We began with a nanobody of 125 residues, set against a largely helical patch on a putative alkylhydroperoxidase from Actinomycetes.

The target sequence: MARIALRDPATMTPRERELYDLFPINLVRAMLVADPDITEAFLRQGNALQNAALSPALRELTILRVAALTGCDYERHHHEPRAKQVGVPDQDIAAATTGDLSALDPTQAALLRYAEECVTQQKADAATFEAARAALGEEGTAIATMLIGHYVLNAIFAENLEVDVDQRPPDWSAADNTGRARREER

The starting nanobody: EVQLQASGGGFVQPGGSLRLSCAASGYTAGIVVMGWFRQAPGKEREFVSAIRIVGRIKTYYADSVKGRFTISRDNSKNTVYLQMNSLRAEDTATYYCAPLFSPYGVAEVEEYSYWGQGTQVTVSS

Backbone model:
Amino acid sequence: MARIALRDPATMTPRERELYDLFPINLVRAMLVADPDITEAFLRQGNALQNAALSPALRELTILRVAALTGCDYERHHHEPRAKQVGVPDQDIAAATTGDLSALDPTQAALLRYAEECVTQQKADAATFEAARAALGEEGTAIATMLIGHYVLNAIFAENLEVDVDQRPPDWSAADNTGRARREER
Amino acid sequence: EVQLQASGGGFVQPGGSLRLSCAASGYTAGIVVMGWFRQAPGKEREFVSAIRIVGRIKTYYADSVKGRFTISRDNSKNTVYLQMNSLRAEDTATYYCAPLFSPYGVAEVEEYSYWGQGTQVTVSS
């Protein structure tokens, strides 16, 4: 169903194979068609965001809201199970995916409203930005803004190339092992 | 919050055409889908048509209107249109537009929580 031929794991170069083995999903097969260096940079940024100082709950709720705003079924397919895995209650997952922000706590609601405006307006209104900054601090707002942009990039790529969802949920254990101890200490 | 203005209703003979408009204003940033529903007196509100306004363009139609109605959008005006052709007496209803803040459950009336003012469509000879 992809609009371009994805890299076939059986014919990958050794460099492509190394990158694919880090996170063996169809999205990586698609990115490798472009360039291995681009693919590596994307994977490193994604891993950094998974381990950044934004809580796992805020991260996953934001990703799910971006997936809904962009209509990206690929992102939702991967991150709905991830949200459950990191302990986000089903009620909050539903709120992020449906856009019922009143069901979320004030910090979550402020962040997701910020995400809505970033995605649909590119620049959030001043009041919305300030509410996010007040709730998250400057570091958290910068991380959240990068996170939103990363998943918009992902949505543009996956949707335009019509990347098929993977048969099984991705294995997040590599990202978890690398960063879990640091996140849990905070 | 979001404000919706539905317009373009009127009286028309069977076989005629009308074009409805729904303009969105106020808070629109979270809107993903715009839907059209209709309600005849004494009946429940029912799905007519919808369109995704972000992401992949996708249109939805109730079986009763497919082939006769066409939904379209003009995102520069925050407006969606419903072109209604080959109108029948059973199309007589108040037509409502409503926003949906996700791409899921597009045809399900219970997924929509805000309803603008309706516009009356009357088809009679």

Numbering ran sequentially along each chain, not by an antibody scheme. Every structure and every effect on binding came from computation rather than measurement.

In CDR1, the binder's Y27 lay against the target's R113 and E117 and hydrogen-bonded to E116. Its A29 and G30 made backbone hydrogen bonds to target T120 and R65, while V32 rested on target L69. In CDR3, the backbone of F101 also bonded to target R65, with S102 on target T98, P103 on A68, and Y104 on R76 and T97. Framework E1 formed a salt bridge with target R113. This was our first baseline, the design to beat.

The first step, G30D + G55M, was predicted to impair binding. The variant had no reliable pose, so its new contacts were unknown. G30 had offered its backbone to target R65, while G55, in CDR2, had only grazed target T70. Either new side chain may have crowded its site.

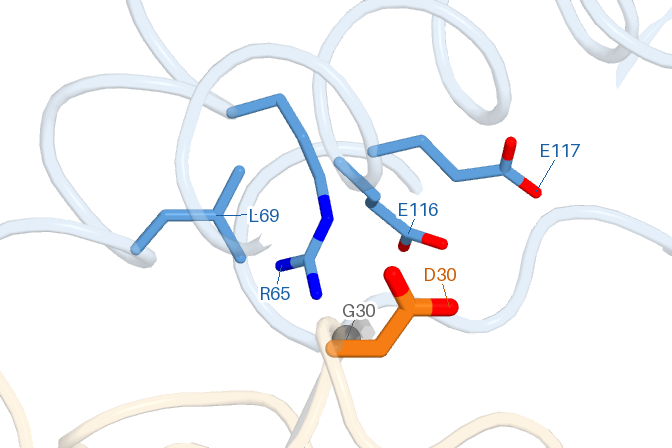
G30D overlaid on the baseline pose near target R65, L69 and E116, with the old residue gray, the new one orange and the target blue. Only one of the repeated predictions is pictured each time, with dashes for its possible hydrogen bonds; the description keeps to bonds found in a majority of the models.

With G55H + R56I + Y104D, binding was predicted to go down, again without a dependable pose. The two CDR2 positions had hardly met the target, so I would suspect the loss of Y104, whose ring had lain on target R76 and T97.

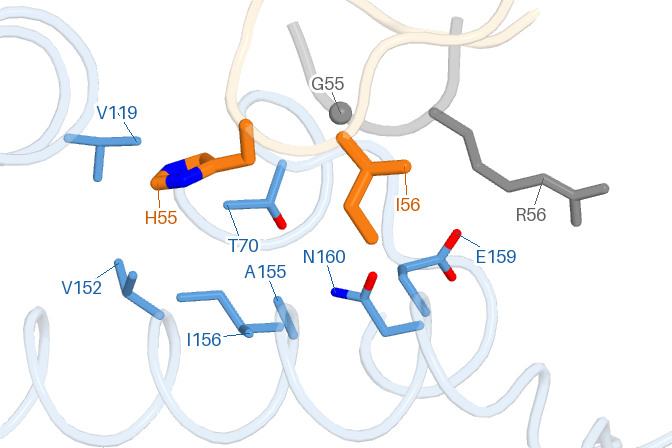
R56I and G55H beside target T70, I156 and E159.

G55D + R56I + P103G left predicted affinity about level, and the baseline stayed. D55 and I56 found no lasting contact. G103 bonded backbone to backbone with target A68, using an amide hydrogen that proline lacks. Contacts shifted elsewhere too, and losses such as G30's bond to target R65 may have offset the gains.

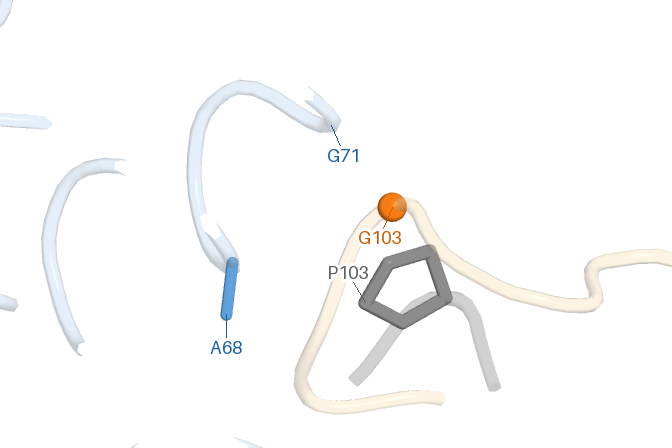
P103G beside target A68 and G71.

F101N + P103G was predicted to improve binding, and became the baseline. N101 kept the backbone bond to target R65, and G103 again bonded to A68. The binder's Y104 gained a hydrogen bond to the backbone of target A67, and its V54 reached target T120. Removing proline plausibly let CDR3 settle against the helix, though neither substitution was tested alone.

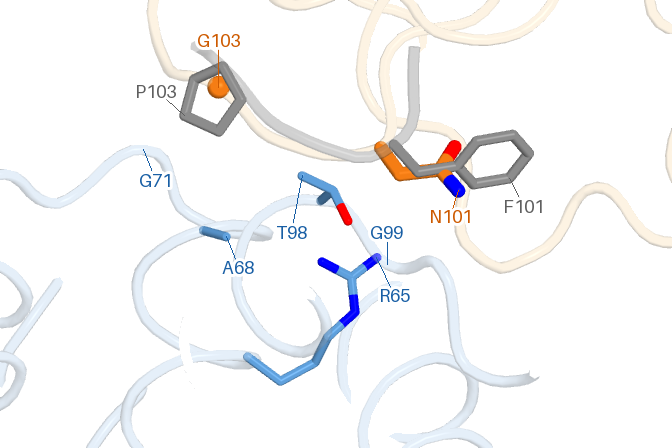
F101N and P103G near target R65, A68 and T98.

For N101T + S102D + Y104N, the prediction was a steep drop, with no trustworthy pose. Y104 had been bonding to the backbone of target A67, A68 and C72 while touching G71, D73, R76 and T97. Asparagine was probably too short to span that site.

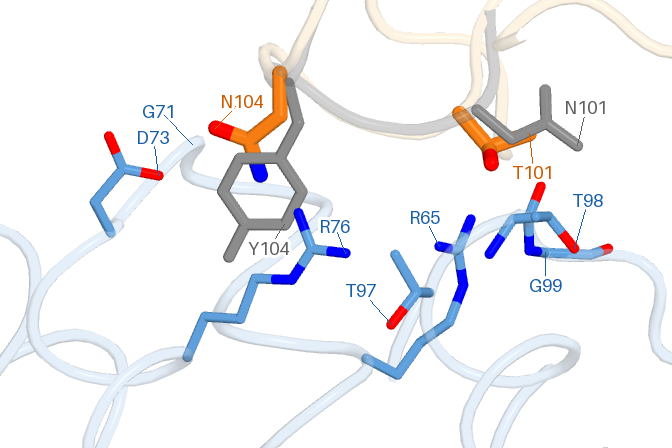
Y104N and N101T, overlaid on the baseline pose, near target R65, R76 and T97.

G30D + G103A brought a large loss in predicted affinity and no clear placement. Both glycines had used their backbones, G30 toward target R65 and G103 toward A68. Such close approaches may leave little room for side chains.

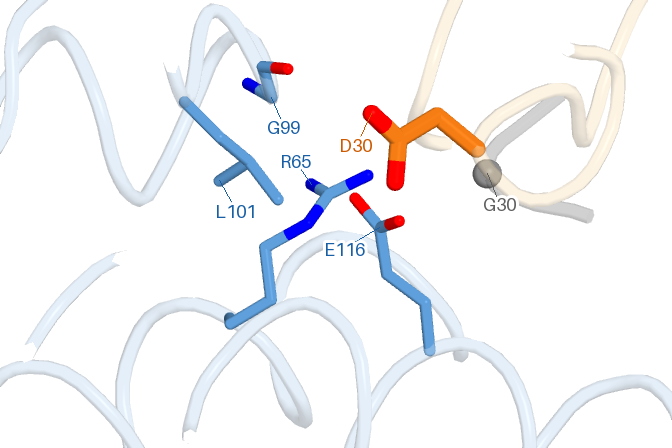
G30D, overlaid on the baseline pose, near target R65 and E116.

I53T + G55V + A107T was expected to strengthen binding, and we carried all three forward. Positions 53 and 107 made no stable contact before or after. V55, however, now packed on target T70 and I156, and its neighbor V54 moved from target T120 to L69 and T70, although G30 lost its bond to R65. A compact hydrophobic side chain seemed to suit position 55 better than the methionine, histidine or aspartate tried earlier.

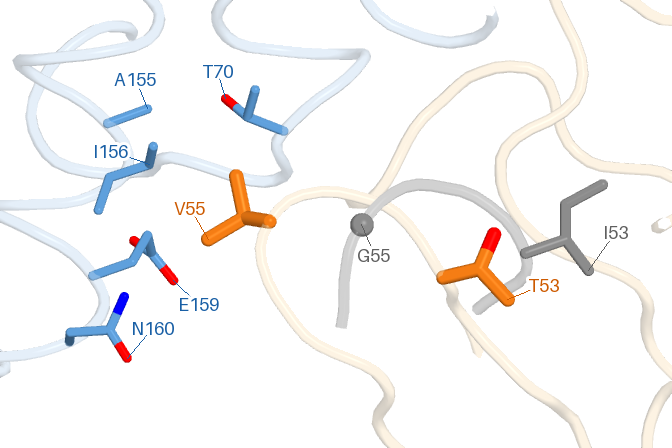
G55V and I53T near target T70, A155 and I156, with the earlier binder overlaid on the new pose.

When R52N + N101Y + Y104S was applied, modelled binding fell sharply and no convincing pose emerged. R52 had only brushed the target, and N101 had bonded through its backbone to target R65. Replacing the broad Y104 ring with little serine looked the likeliest cause.

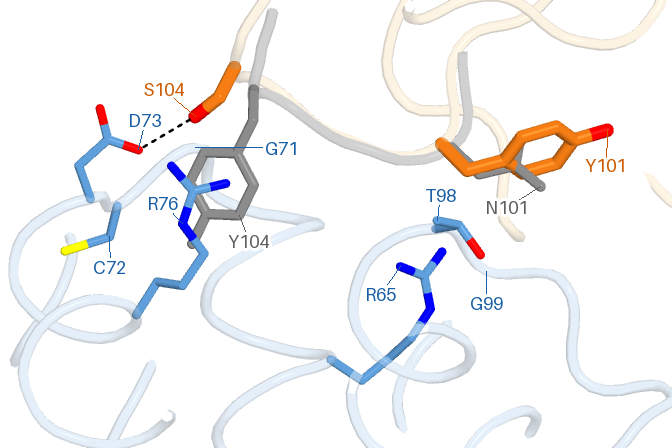
Y104S and N101Y near target R65, C72 and R76.

V32A + L100K gave a gain in predicted affinity and became the baseline. A32 still touched target L69, while position 100 made no lasting contact as leucine or lysine. The differences lay elsewhere: G30 recovered its bond to target R65, and the binder's R56 lay against target E159 and bonded to its backbone. Perhaps a smaller residue at 32 let both loops sit closer.

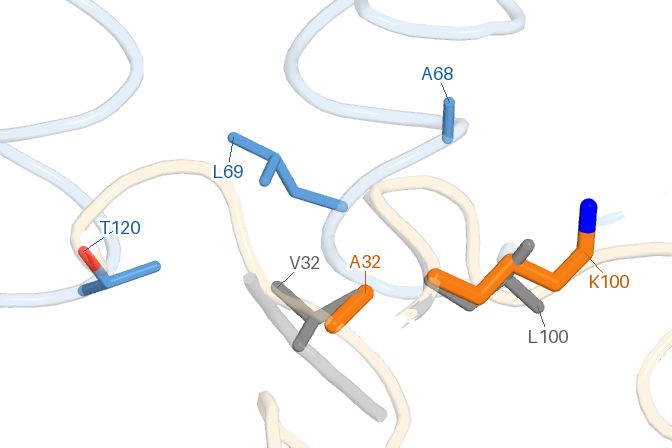
V32A and L100K with target A68, L69 and T120.

R52S + Y104R was predicted to weaken binding a great deal, and the pose became uncertain. By now R52 was bonding to the backbone of target G71 and forming a salt bridge with E159, which serine could not replace. Arginine at 104 would also have brought positive charge close to target R76.

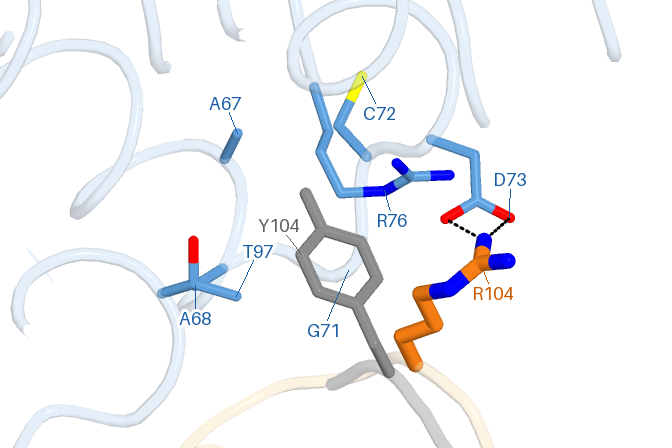
Y104R near target C72, D73 and R76.

With A32S + R52D, binding was expected to go far down, and no reliable pose was found. Aspartate would have turned R52's attraction to target E159 into repulsion, and serine would have put a hydroxyl against the hydrophobic target L69.

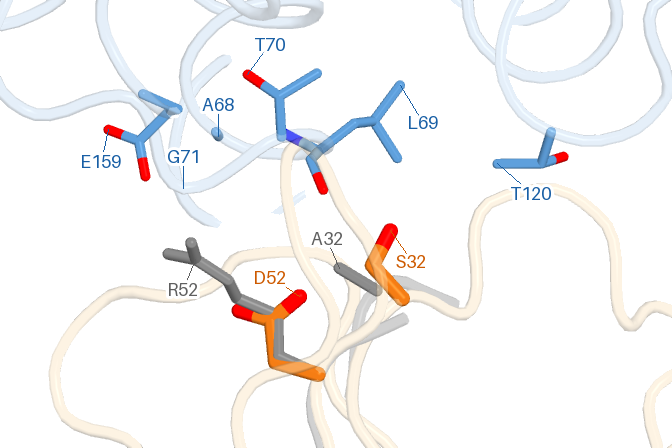
R52D and A32S, overlaid on the baseline pose, near target L69, G71 and E159.

N101L + S102I showed a large predicted loss, with no settled pose. N101 had bonded to target R65 through its backbone, and S102 had only skimmed target A68 and T97. The old contacts did not explain so large a drop.

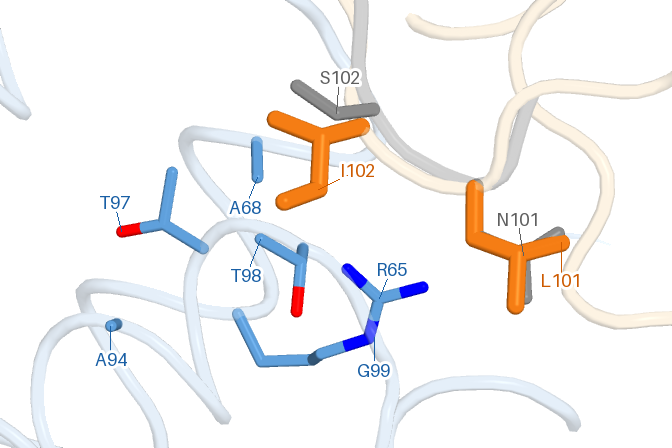
N101L and S102I, overlaid on the baseline pose, near target R65, A68 and T98.

A29S + G30H + V54T was expected to impair binding severely, and left no dependable pose. A29 had nestled against target E117 and Q121, G30 had bonded to R65, and V54 had covered L69 and T70. Extra bulk in CDR1 or extra polarity at 54 could have been responsible.

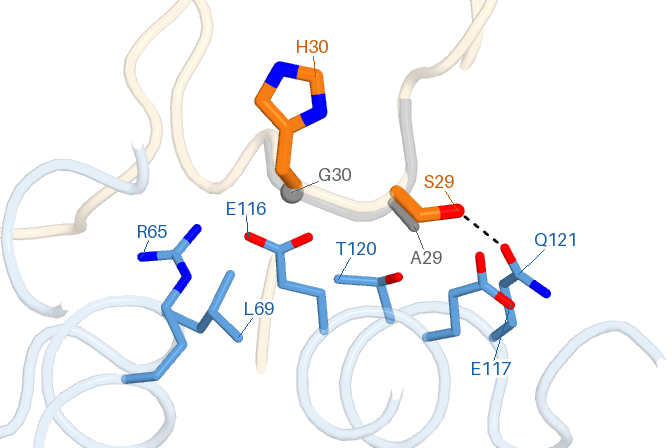
A29S and G30H near target R65, E117 and Q121.

Under Y27F + N101H, computed binding went down steeply, although a pose survived. H101 kept the backbone bond to target R65. F27 lacked the hydroxyl to bond with target E116 and no longer held against R113 and E117, while the binder's R56 lost its packing on target E159 and E162. That suggested the hydroxyl helped seat CDR1, though histidine may have shared the blame.

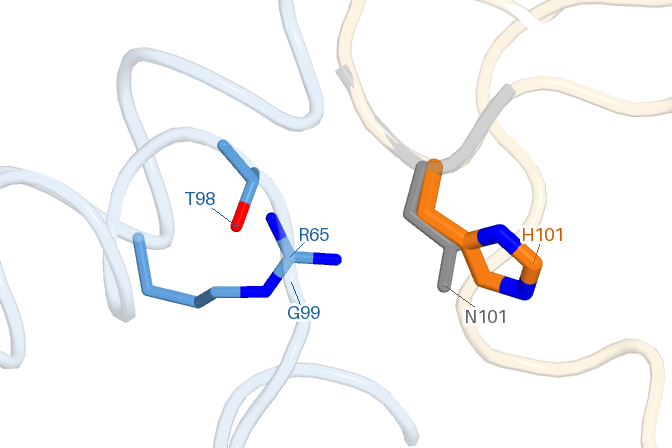
N101H near target R65, T98 and G99.

G30S + Y104N meant a large loss of predicted affinity and no credible pose. It added a side chain where G30 approached target R65 and removed the ring that reached from target A67 to T97. Either might have been enough.

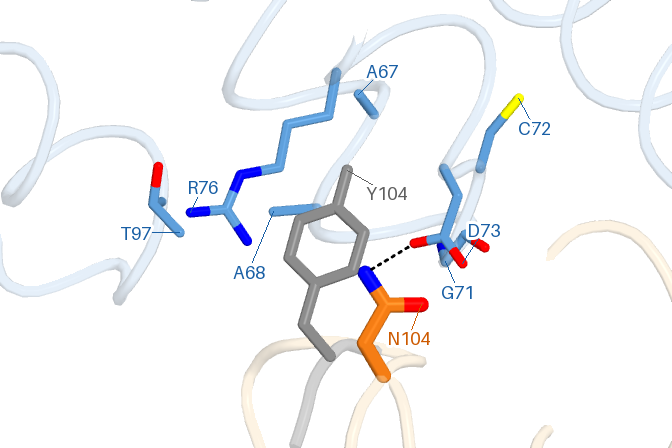
Y104N near target A67, C72 and R76.

A32V + T107A + S113N was predicted to reduce binding. Binder positions 107 and 113 had no stable contact either way, and V32 still touched target L69. Yet G30's bond to target R65 and R56's packing and backbone bond with E159 vanished, the very contacts that had arrived with alanine at 32. Since K100 remained, this supported a role for the smaller residue without isolating it.

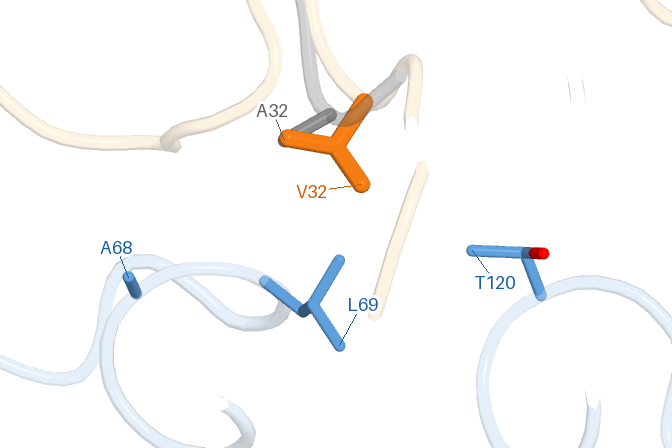
A32V beside target A68, L69 and T120.

With R56N + Y104K, binding was predicted to drop far, and the placement was unclear. R56 had been holding target E159 and forming a salt bridge with E162, which neutral asparagine could not reproduce. Lysine offered no flat ring for the Y104 site.

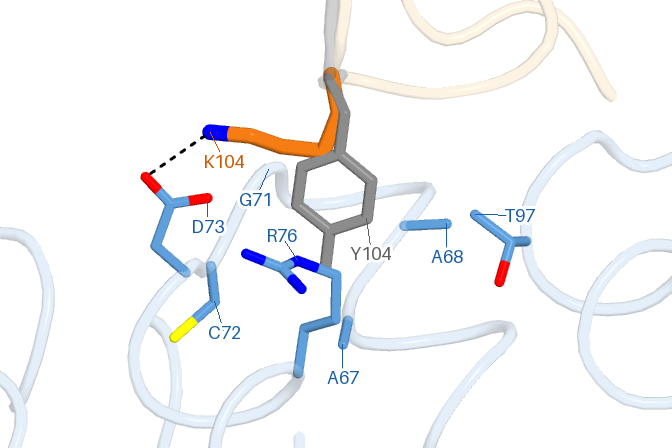
Y104K near target C72, D73 and R76.

R52F + S102T + G103A gave a large predicted loss while keeping a pose. A103 retained the backbone bond to target A68, and T102 gained a bond to the backbone of target T97. F52 still touched target G71, but lost the hydrogen bond there and the salt bridge to E159. R56 took over a salt bridge with that glutamate while losing its backbone bond to it and its packing on target E162. I would suspect the missing arginine most.

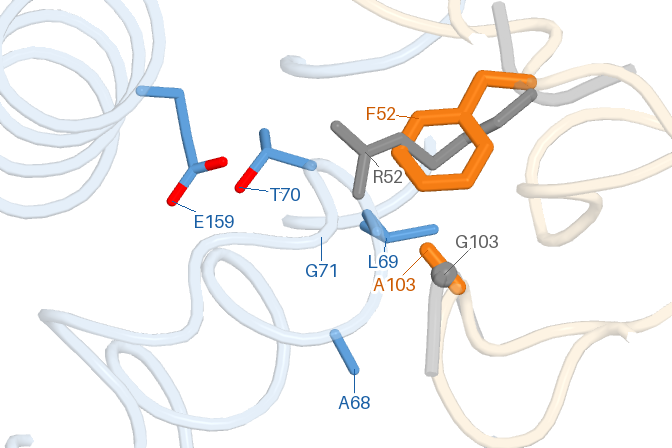
R52F and G103A near target A68, G71 and E159.

The best design was therefore the baseline carrying V32A + I53T + G55V + L100K + F101N + P103G + A107T. It was predicted to bind far better than the start, with moderate confidence in the modelled interface.

Its sequence: EVQLQASGGGFVQPGGSLRLSCAASGYTAGIAVMGWFRQAPGKEREFVSAIRTVVRIKTYYADSVKGRFTISRDNSKNTVYLQMNSLRAEDTATYYCAPKNSGYGVTEVEEYSYWGQGTQVTVSS

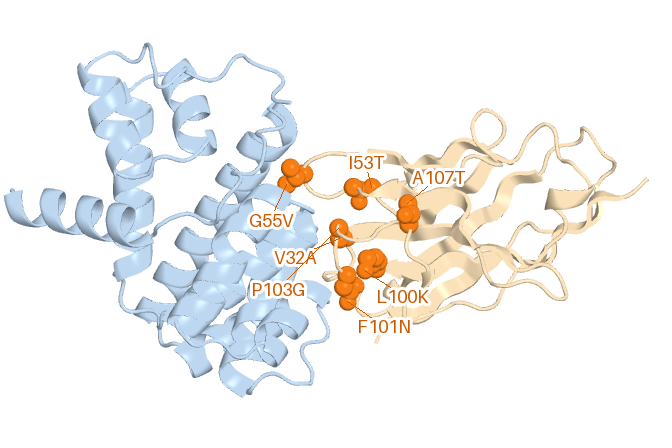
The whole final complex, with the target pale blue, the binder pale orange and the substituted side chains as orange spheres.

So what did this target want? Because substitutions always came in groups, the preferences at single positions remained inferences. The predictions favored tyrosine at binder position 104, spreading over the target's A67 to R76 stretch and bonding to its backbone, and another tyrosine at 27, bonding to target E116. They favored arginines at 52 and 56 opposite the acidic target E159 and E162, with compact valines at 54 and 55 over target L69, T70, A155 and I156.

Where the binder came close, small residues fared best: alanine at 29 and 32, and glycine at 30 and 103, whose backbones reached target R65 and A68. Position 101 also worked through its backbone, with asparagine in the best design. The predictions argued against proline at 103, any side chain tried at 30, acidic or neutral replacements for R52, and trading either tyrosine for the alternatives tested.